Designing a nanobody against a BrnT family toxin

A tyrosine two places from the end of the chain is the landmark of this site, an aromatic ring on a helix near a stretch of β-sheet. It belongs to a bacterial BrnT family toxin, the target for a 119-residue nanobody.

Target sequence: MFEFDPNKSASNLEKHGIDFITAQQLWQDDYRLAVPAKTQGEERFALIAKLNQKVWTAVYTERGGNIRIISVRRAREKEEQLYEHYGI

Starting nanobody: QVQLQESGGGLVQSGGSLRLSCAASRNIFSFYLMGWYRQAPGNQRELVASISKHGITDYVDSVKGRFTISRDIAENTVYLQMNSLNPEDTAVYYCKGTRISNFEPIDYWGKGTQVTVSS

Co-folded model of the target and the binder:
Amino acid sequence: MFEFDPNKSASNLEKHGIDFITAQQLWQDDYRLAVPAKTQGEERFALIAKLNQKVWTAVYTERGGNIRIISVRRAREKEEQLYEHYGI
Amino acid sequence: QVQLQESGGGLVQSGGSLRLSCAASRNIFSFYLMGWYRQAPGNQRELVASISKHGITDYVDSVKGRFTISRDIAENTVYLQMNSLNPEDTAVYYCKGTRISNFEPIDYWGKGTQVTVSS
């Protein structure tokens, strides 16, 4: 189950070209790579995954079995390299 | 502290079999990739077989059909079943596990176990 702030989703679409509804498809990538992200008490993760021939990085938290999407952007070059080497 | 410990090496006749084990001190799902490497005297260490977190395996061509990498999640152990061994397989075999922390891959190596195949 996914959750998110609708206002953040709309601004993410404007800024990065993807909203959080579309970004949910990143979790369907069998080669997705989930890594711990920087945290201050709450666990956050980065999902590096491919959608429509592009690699994206989604920052999210897990809460009560749900995935809360915080932000989504195009993957940086290093993150693409991690995806290619360790996503499988 | 992360530790990998190999066992199961030894002396075996050509055509024989050995099973190597690599016991991990952490849950093996914390490694995004685990694998076996080998190094014969005078050679560079080479990849033999690897298994991803999702169970995707890969092998160097020279061992395909003879070696099988597998894992036992409950035992935190990765195995290399080596069949139809020949003297060219003689080497020190190393277990490697890769974790990713702060977007940096970190490799952990075992100390190695000797495999010697006599003719």

Every outcome here is a prediction, drawn from complexes that are modeled rather than measured. Residues are numbered sequentially along each chain, not by an antibody scheme, and CDR1 to CDR3 are the nanobody's binding loops. Substitutions are always in the nanobody. Each design is built on and compared with the running best, initially the starting sequence.

1. What happens with Lys53 to Tyr in CDR2 and Pro105 to Met in CDR3? Neither original has known contacts, since the starting nanobody cannot be placed reliably on the target. Result: The pair is predicted to diminish binding and is dropped. The placement stays uncertain, so no contact explains the decline.

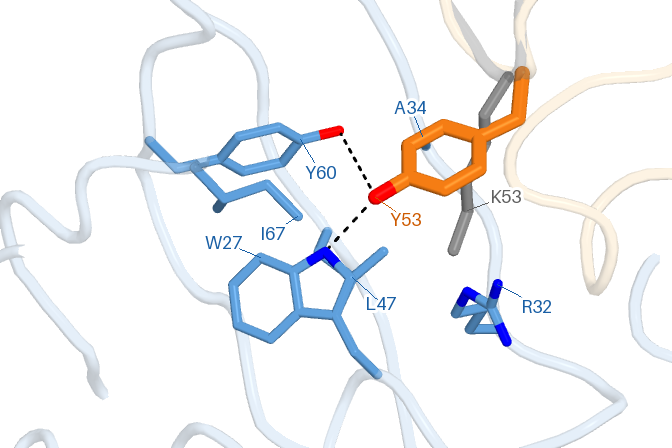
Lys53 to Tyr, with the old binder overlaid on the new pose, the old side chain gray, the new one orange, and target residues including Trp27, Arg32 and Ala34 blue. These views use one predicted model apiece and draw its polar contacts as dashes; the description keeps to bonds found in a majority of the models.

2. What about His54 to Asn and Ile56 to Tyr in CDR2, with Ile106 to Thr in CDR3? These originals also lack known contacts. Result: Affinity is expected to be enhanced, making this the running best. A defined pose emerges in which Asn54 rests against the target's terminal Ile88 and hydrogen-bonds to its backbone, while Tyr56 lies against the target's Tyr31 and Ile88. Thr106 makes no lasting contact. A small polar group and a broad ring plausibly hold the target's tail together.

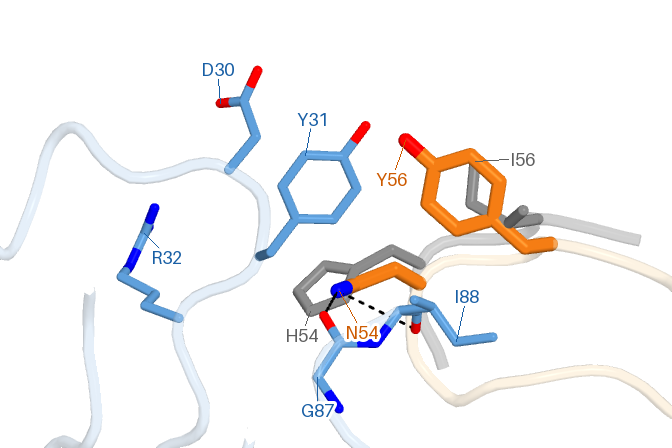
His54 to Asn and Ile56 to Tyr, near the target's Tyr31, Gly87 and Ile88.

3. How do Tyr56 to Ile and Phe103 to Arg fare? Tyr56 covers the target's Tyr31 and Ile88. Phe103, in CDR3, nestles between the target's sheet (Val35, Ala46, Ile48, Thr57) and helix (Glu79, Leu82). Result: They are predicted to diminish binding sharply and are discarded. The pose becomes unreliable. A charged arginine probably suits that mostly nonpolar pocket poorly, though losing the ring at 56 may also matter.

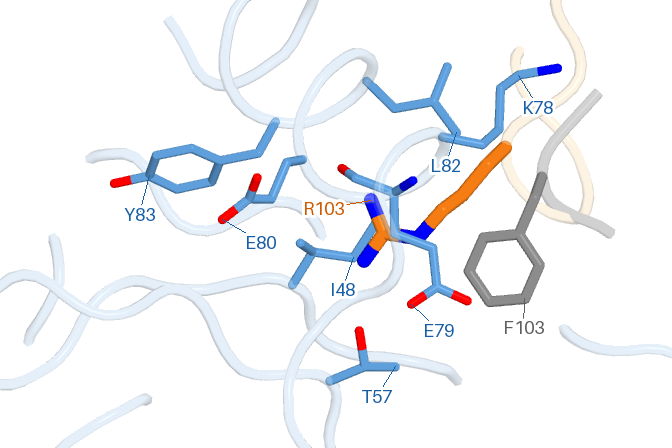
Phe103 to Arg, overlaid on the earlier pose, with the target's Ile48, Thr57, Glu79 and Leu82.

4. What follows from Asn54 to Met and Tyr56 to Gln? Both originals touch the target's Ile88, Asn54 with a hydrogen bond, and Tyr56 also reaches the target's Tyr31. Result: This design is expected to reduce affinity greatly and is set aside. It finds no dependable placement. Methionine lacks asparagine's amide and glutamine lacks a ring, so either could loosen the hold on the tail.

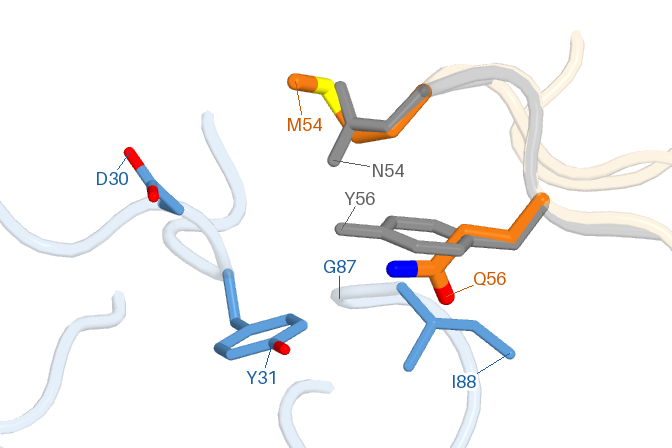
Asn54 to Met and Tyr56 to Gln, overlaid on the earlier pose, beside the target's Tyr31 and Ile88.

5. How does CDR3 respond to Ser101 to Asp and Phe103 to Tyr? Ser101 grazes the target's Pro36, and Phe103 fills the pocket between sheet and helix. Result: The two are predicted to diminish binding heavily, and neither is kept. The complex loses its clear pose. The added hydroxyl may be hard to bury, or Asp101 may be repelled by the target's Glu43.

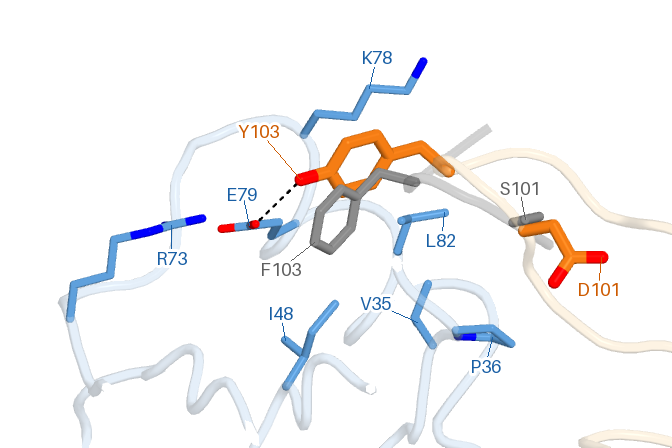
Phe103 to Tyr and Ser101 to Asp, among the target's Val35, Pro36, Ile48 and Leu82.

6. What do Thr98 to Val and Arg99 to Tyr do in CDR3? Thr98 leans on the target's Tyr86, while Arg99 has no regular partner. Result: Together they are predicted to boost binding and enter the running best. Val98 still meets Tyr86, Tyr99 just brushes the target's Pro36, and Asn54 loses its hydrogen bond. The contacts explain little, although a methyl in place of a hydroxyl may sit better against the ring.

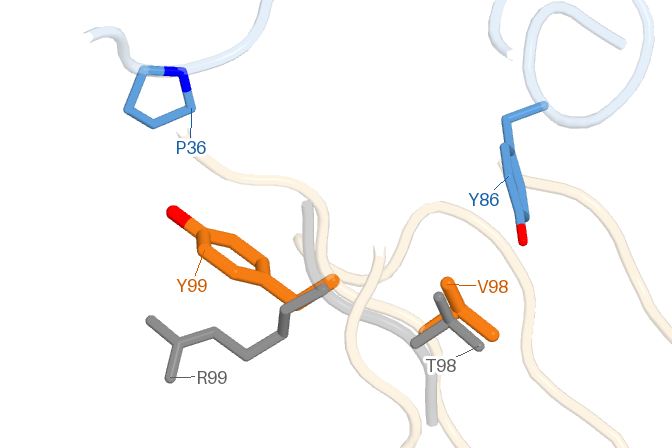
Thr98 to Val and Arg99 to Tyr, with the target's Pro36 and Tyr86.

7. What comes of Ser101 to Arg and Asn102 to Asp? Ser101 skims the target's Pro36. Asn102 pairs backbone to backbone with that proline, touches the target's Ala37 and Lys38, and hydrogen-bonds to the Lys38 backbone. Result: This combination is expected to enhance affinity and becomes the running best. Arg101 lies along Pro36 and forms a salt bridge with the target's Glu43. Asp102 keeps both hydrogen bonds but gives up the packing. The new charge pair is a likely contributor, though it is not tested alone.

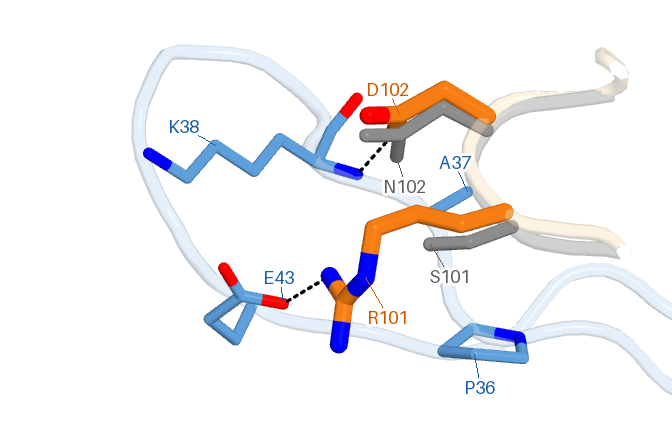
Asn102 to Asp and Ser101 to Arg, facing the target's Pro36, Lys38 and Glu43.

8. Where do Tyr99 to Asp and Asp102 to Glu lead? Tyr99 lightly touches the target's Pro36, and Asp102 bonds to the backbone of the target's Pro36 and Lys38. Result: They are expected to reduce affinity steeply and are rejected. Asp99 has no consistent contact. Glu102 retains the Pro36 bond and lies against the target's Ala37 and Lys38, but the Lys38 hydrogen bond and Arg101's salt bridge disappear. The extra methylene may carry the carboxylate past its partner.

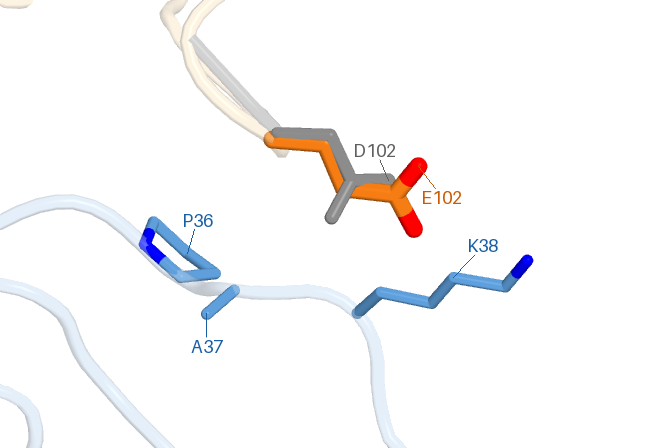
Asp102 to Glu, next to the target's Pro36, Ala37 and Lys38.

9. What is the effect of Tyr32 to Phe in CDR1, with Asn54 to Tyr? Tyr32 contacts the target's Leu33, Ala34, Val35 and Tyr86, and hydrogen-bonds to the Ala34 backbone. Asn54 touches the target's Ile88. Result: Binding is predicted to be greatly diminished, so the running best stands. No trustworthy pose remains. Removing the hydroxyl probably costs the Ala34 bond, and a ring at 54 could crowd the tail.

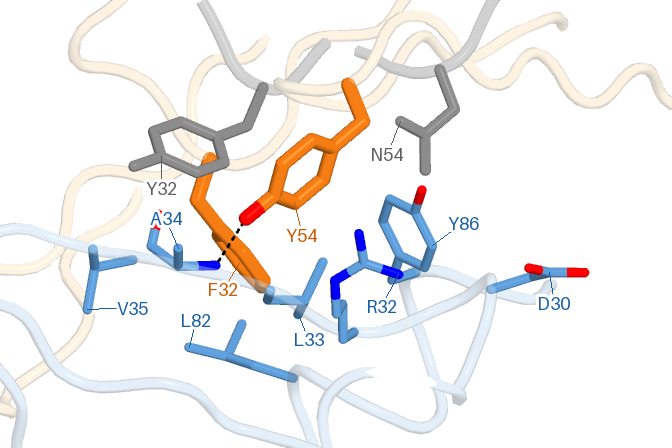
Tyr32 to Phe and Asn54 to Tyr, with the target's Leu33, Ala34, Val35 and Tyr86.

10. What if Val98 to Thr, Arg101 to Ser and Asp102 to Asn restore three starting residues? Val98 meets the target's Tyr86, Arg101 its Pro36 and Glu43, and Asp102 its backbone at Pro36 and Lys38. Result: The reversal is expected to reduce affinity and is not adopted. Thr98 still touches Tyr86, Ser101 only grazes Pro36, and Asn102 keeps the Pro36 bond but merely rests against Lys38. Losing the salt bridge and the Lys38 bond may outweigh a new hydrogen bond from Tyr56 to the target's Tyr31.

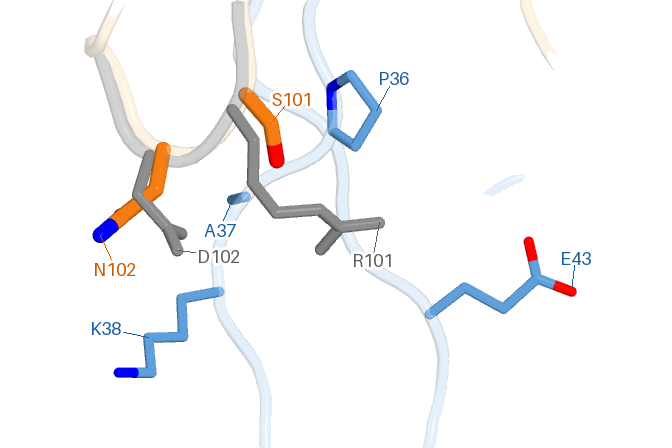
Asp102 to Asn and Arg101 to Ser, near the target's Pro36, Lys38 and Glu43.

11. How do Asn54 to Ser, Asp102 to Tyr and Pro105 to Val work together? Asn54 touches the target's Ile88, Asp102 bonds to its backbone at Pro36 and Lys38, and Pro105 sits on its Leu82 and Tyr86. Result: The trio is predicted to diminish binding severely and is left behind. With the pose now uncertain, no single cause stands out, though proline's rigidity may help shape CDR3.

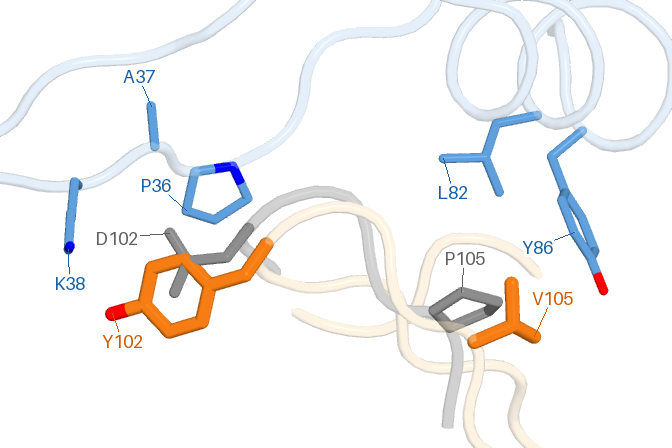
Asp102 to Tyr and Pro105 to Val, with the target's Pro36, Lys38, Leu82 and Tyr86.

12. What happens with Tyr99 to Ser and Asp102 to Trp? Tyr99 brushes the target's Pro36, while Asp102 holds the target's backbone at Pro36 and Lys38. Result: Affinity is expected to be much reduced, and both are dropped. Ser99 makes no persistent contact. Trp102 keeps the Pro36 bond, which needs no particular side chain, and touches the target's Ala37, but the Lys38 bond and Arg101's salt bridge are lost. As in design 8, either Tyr99 or Asp102 could be what positions Arg101.

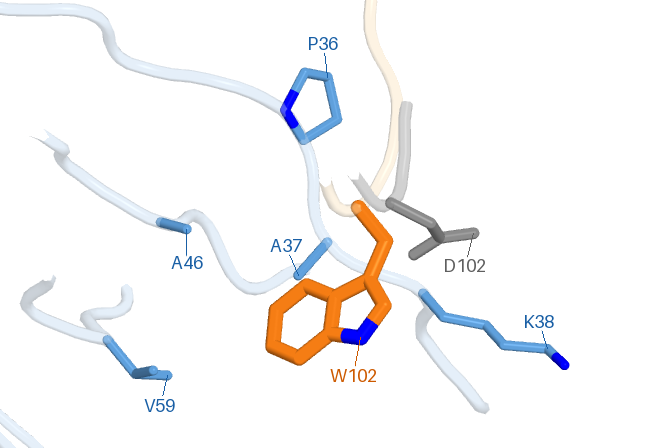
Asp102 to Trp, beside the target's Pro36, Ala37 and Lys38.

13. What about Val98 to Ala, Ile100 to Leu and Asp102 to Arg, all in CDR3? Val98 touches the target's Tyr86, Ile100 its Val35, Leu82 and Tyr86, and Asp102 its backbone at Pro36 and Lys38. Result: This set is expected to reduce affinity drastically and is discarded. It cannot be placed with confidence. Reshaping two nonpolar side chains may spoil the fit around Tyr86, and arginine brings a positive charge near Lys38.

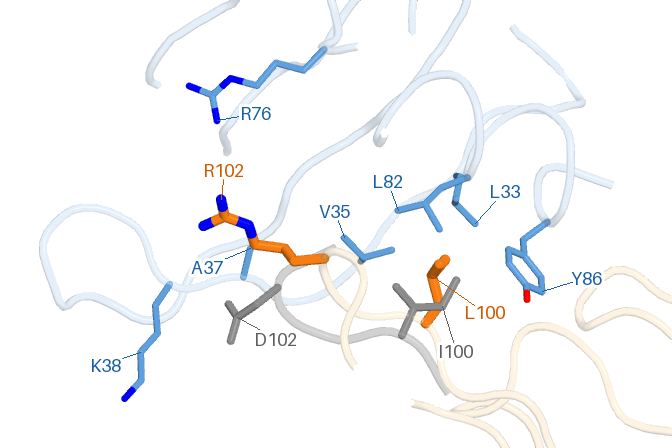
Ile100 to Leu and Asp102 to Arg, overlaid on the earlier pose, with the target's Val35, Lys38, Leu82 and Tyr86.

14. How do Phe103 to Gly and Pro105 to Leu fare? Phe103 contacts the target's Val35, Ala46, Ile48, Glu79 and Leu82, and Pro105 its Leu82 and Tyr86. Result: They are predicted to diminish binding by a wide margin and are not retained. The pose is again unreliable. Glycine would leave the pocket empty, and both substitutions probably make the loop floppier.

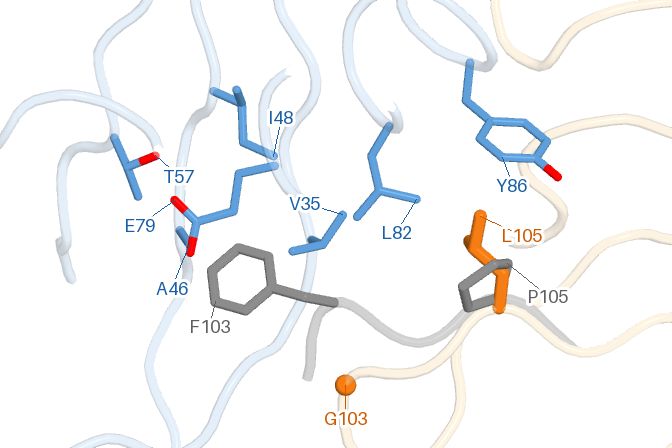
Phe103 to Gly and Pro105 to Leu, overlaid on the earlier pose, among the target's Val35, Ile48, Leu82 and Tyr86.

15. What follows from Ser52 to Tyr in CDR2, with Asp102 to Asn? Ser52 touches the target's Ile88 and hydrogen-bonds to its backbone. Asp102 bonds to the target's Pro36 and Lys38. Result: The pair is expected to reduce affinity strongly, leaving the running best unchanged. No convincing pose survives. Because earlier designs hold a pose with Asn102, the bulky tyrosine beside Ile88 is the likelier cause.

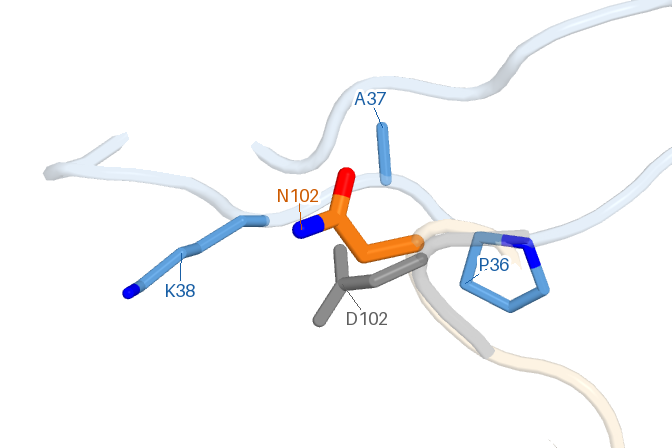
Asp102 to Asn, with the target's Pro36, Ala37 and Lys38.

16. What do Ile28 to Phe and Ser30 to His do in CDR1? Neither original is in regular contact with the target. Result: They are predicted to boost binding and join the running best. The new residues also stay clear of the target, but the nanobody's Lys53 now touches the target's Leu33 and hydrogen-bonds to its backbone at Asp30 and Gly87. The effect is presumably indirect, perhaps a shift in how CDR1 supports CDR2.

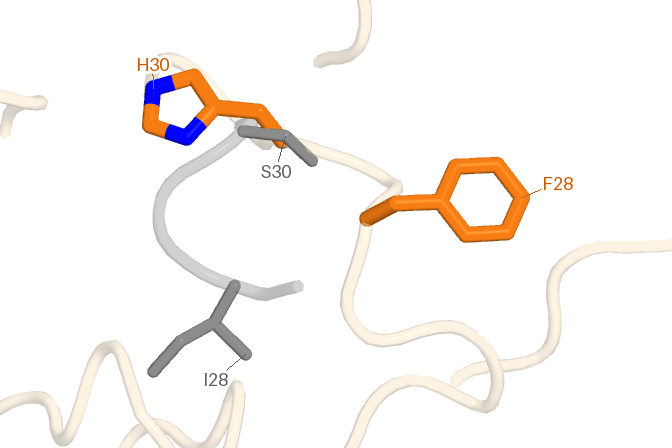
Ile28 to Phe and Ser30 to His, with the old binder overlaid on the new pose and no target residue near enough to draw.

17. What comes of Phe31 to Met and Leu33 to Thr in CDR1? The nanobody's Phe31 has no lasting contact, and its Leu33 rests on the target's Tyr86. Result: Binding is predicted to stay about level, and the running best is retained. Met31 has no steady partner, Thr33 only skims Tyr86, and Lys53 no longer touches the target's Leu33. These contacts seem to add little.

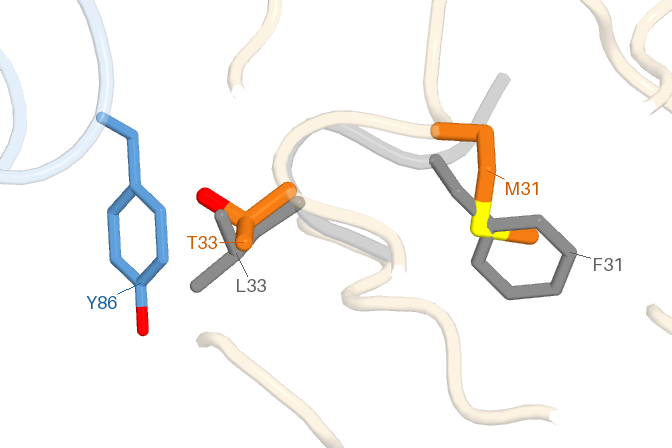
Leu33 to Thr and Phe31 to Met, with the target's Tyr86.

The best overall is design 16, which carries the substitutions of designs 2, 6 and 7 along with its own. Its interface is modeled with confidence, and it is expected to enhance affinity greatly over the start.

Final nanobody: QVQLQESGGGLVQSGGSLRLSCAASRNFFHFYLMGWYRQAPGNQRELVASISKNGYTDYVDSVKGRFTISRDIAENTVYLQMNSLNPEDTAVYYCKGVYIRDFEPTDYWGKGTQVTVSS

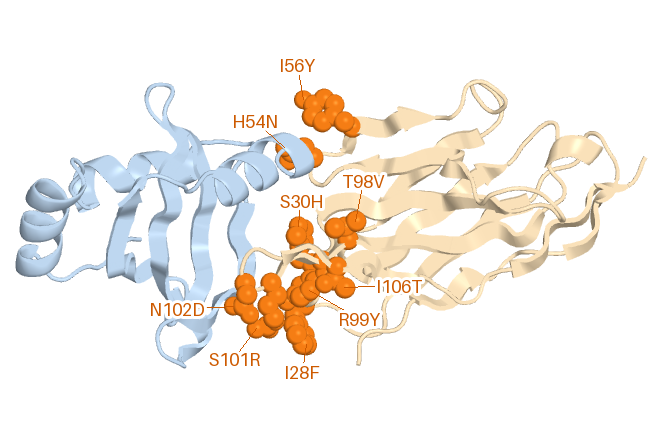
The whole final complex, with the target pale blue, the binder pale orange and side chains that differ from the start as orange spheres.

What does this target want from a binder? The predictions favor a nonpolar core, with Phe103 in the pocket between the target's sheet and helix, and Val98, Ile100 and Pro105 around the target's Tyr86. Tyr32 adds both a ring and a hydrogen bond to the target's Ala34 backbone.

Around that core they favor polar side chains that reach exposed backbone: small Ser52 and Asn54 at the target's Ile88, Lys53 at its Asp30 and Gly87, and short Asp102 at its Lys38. Aromatic Tyr56 covers Ile88. Arg101 pairs with the target's Glu43, and Glu104, never varied, with its Lys78. Tyr99, Phe28 and His30 may help indirectly.

The predictions argue against charge, a hydroxyl or an empty space at 103, bulk at 52, 54 or 102, and replacing Tyr32, Tyr56 or Pro105. Since every design changes several residues at once, each of these preferences remains an inference.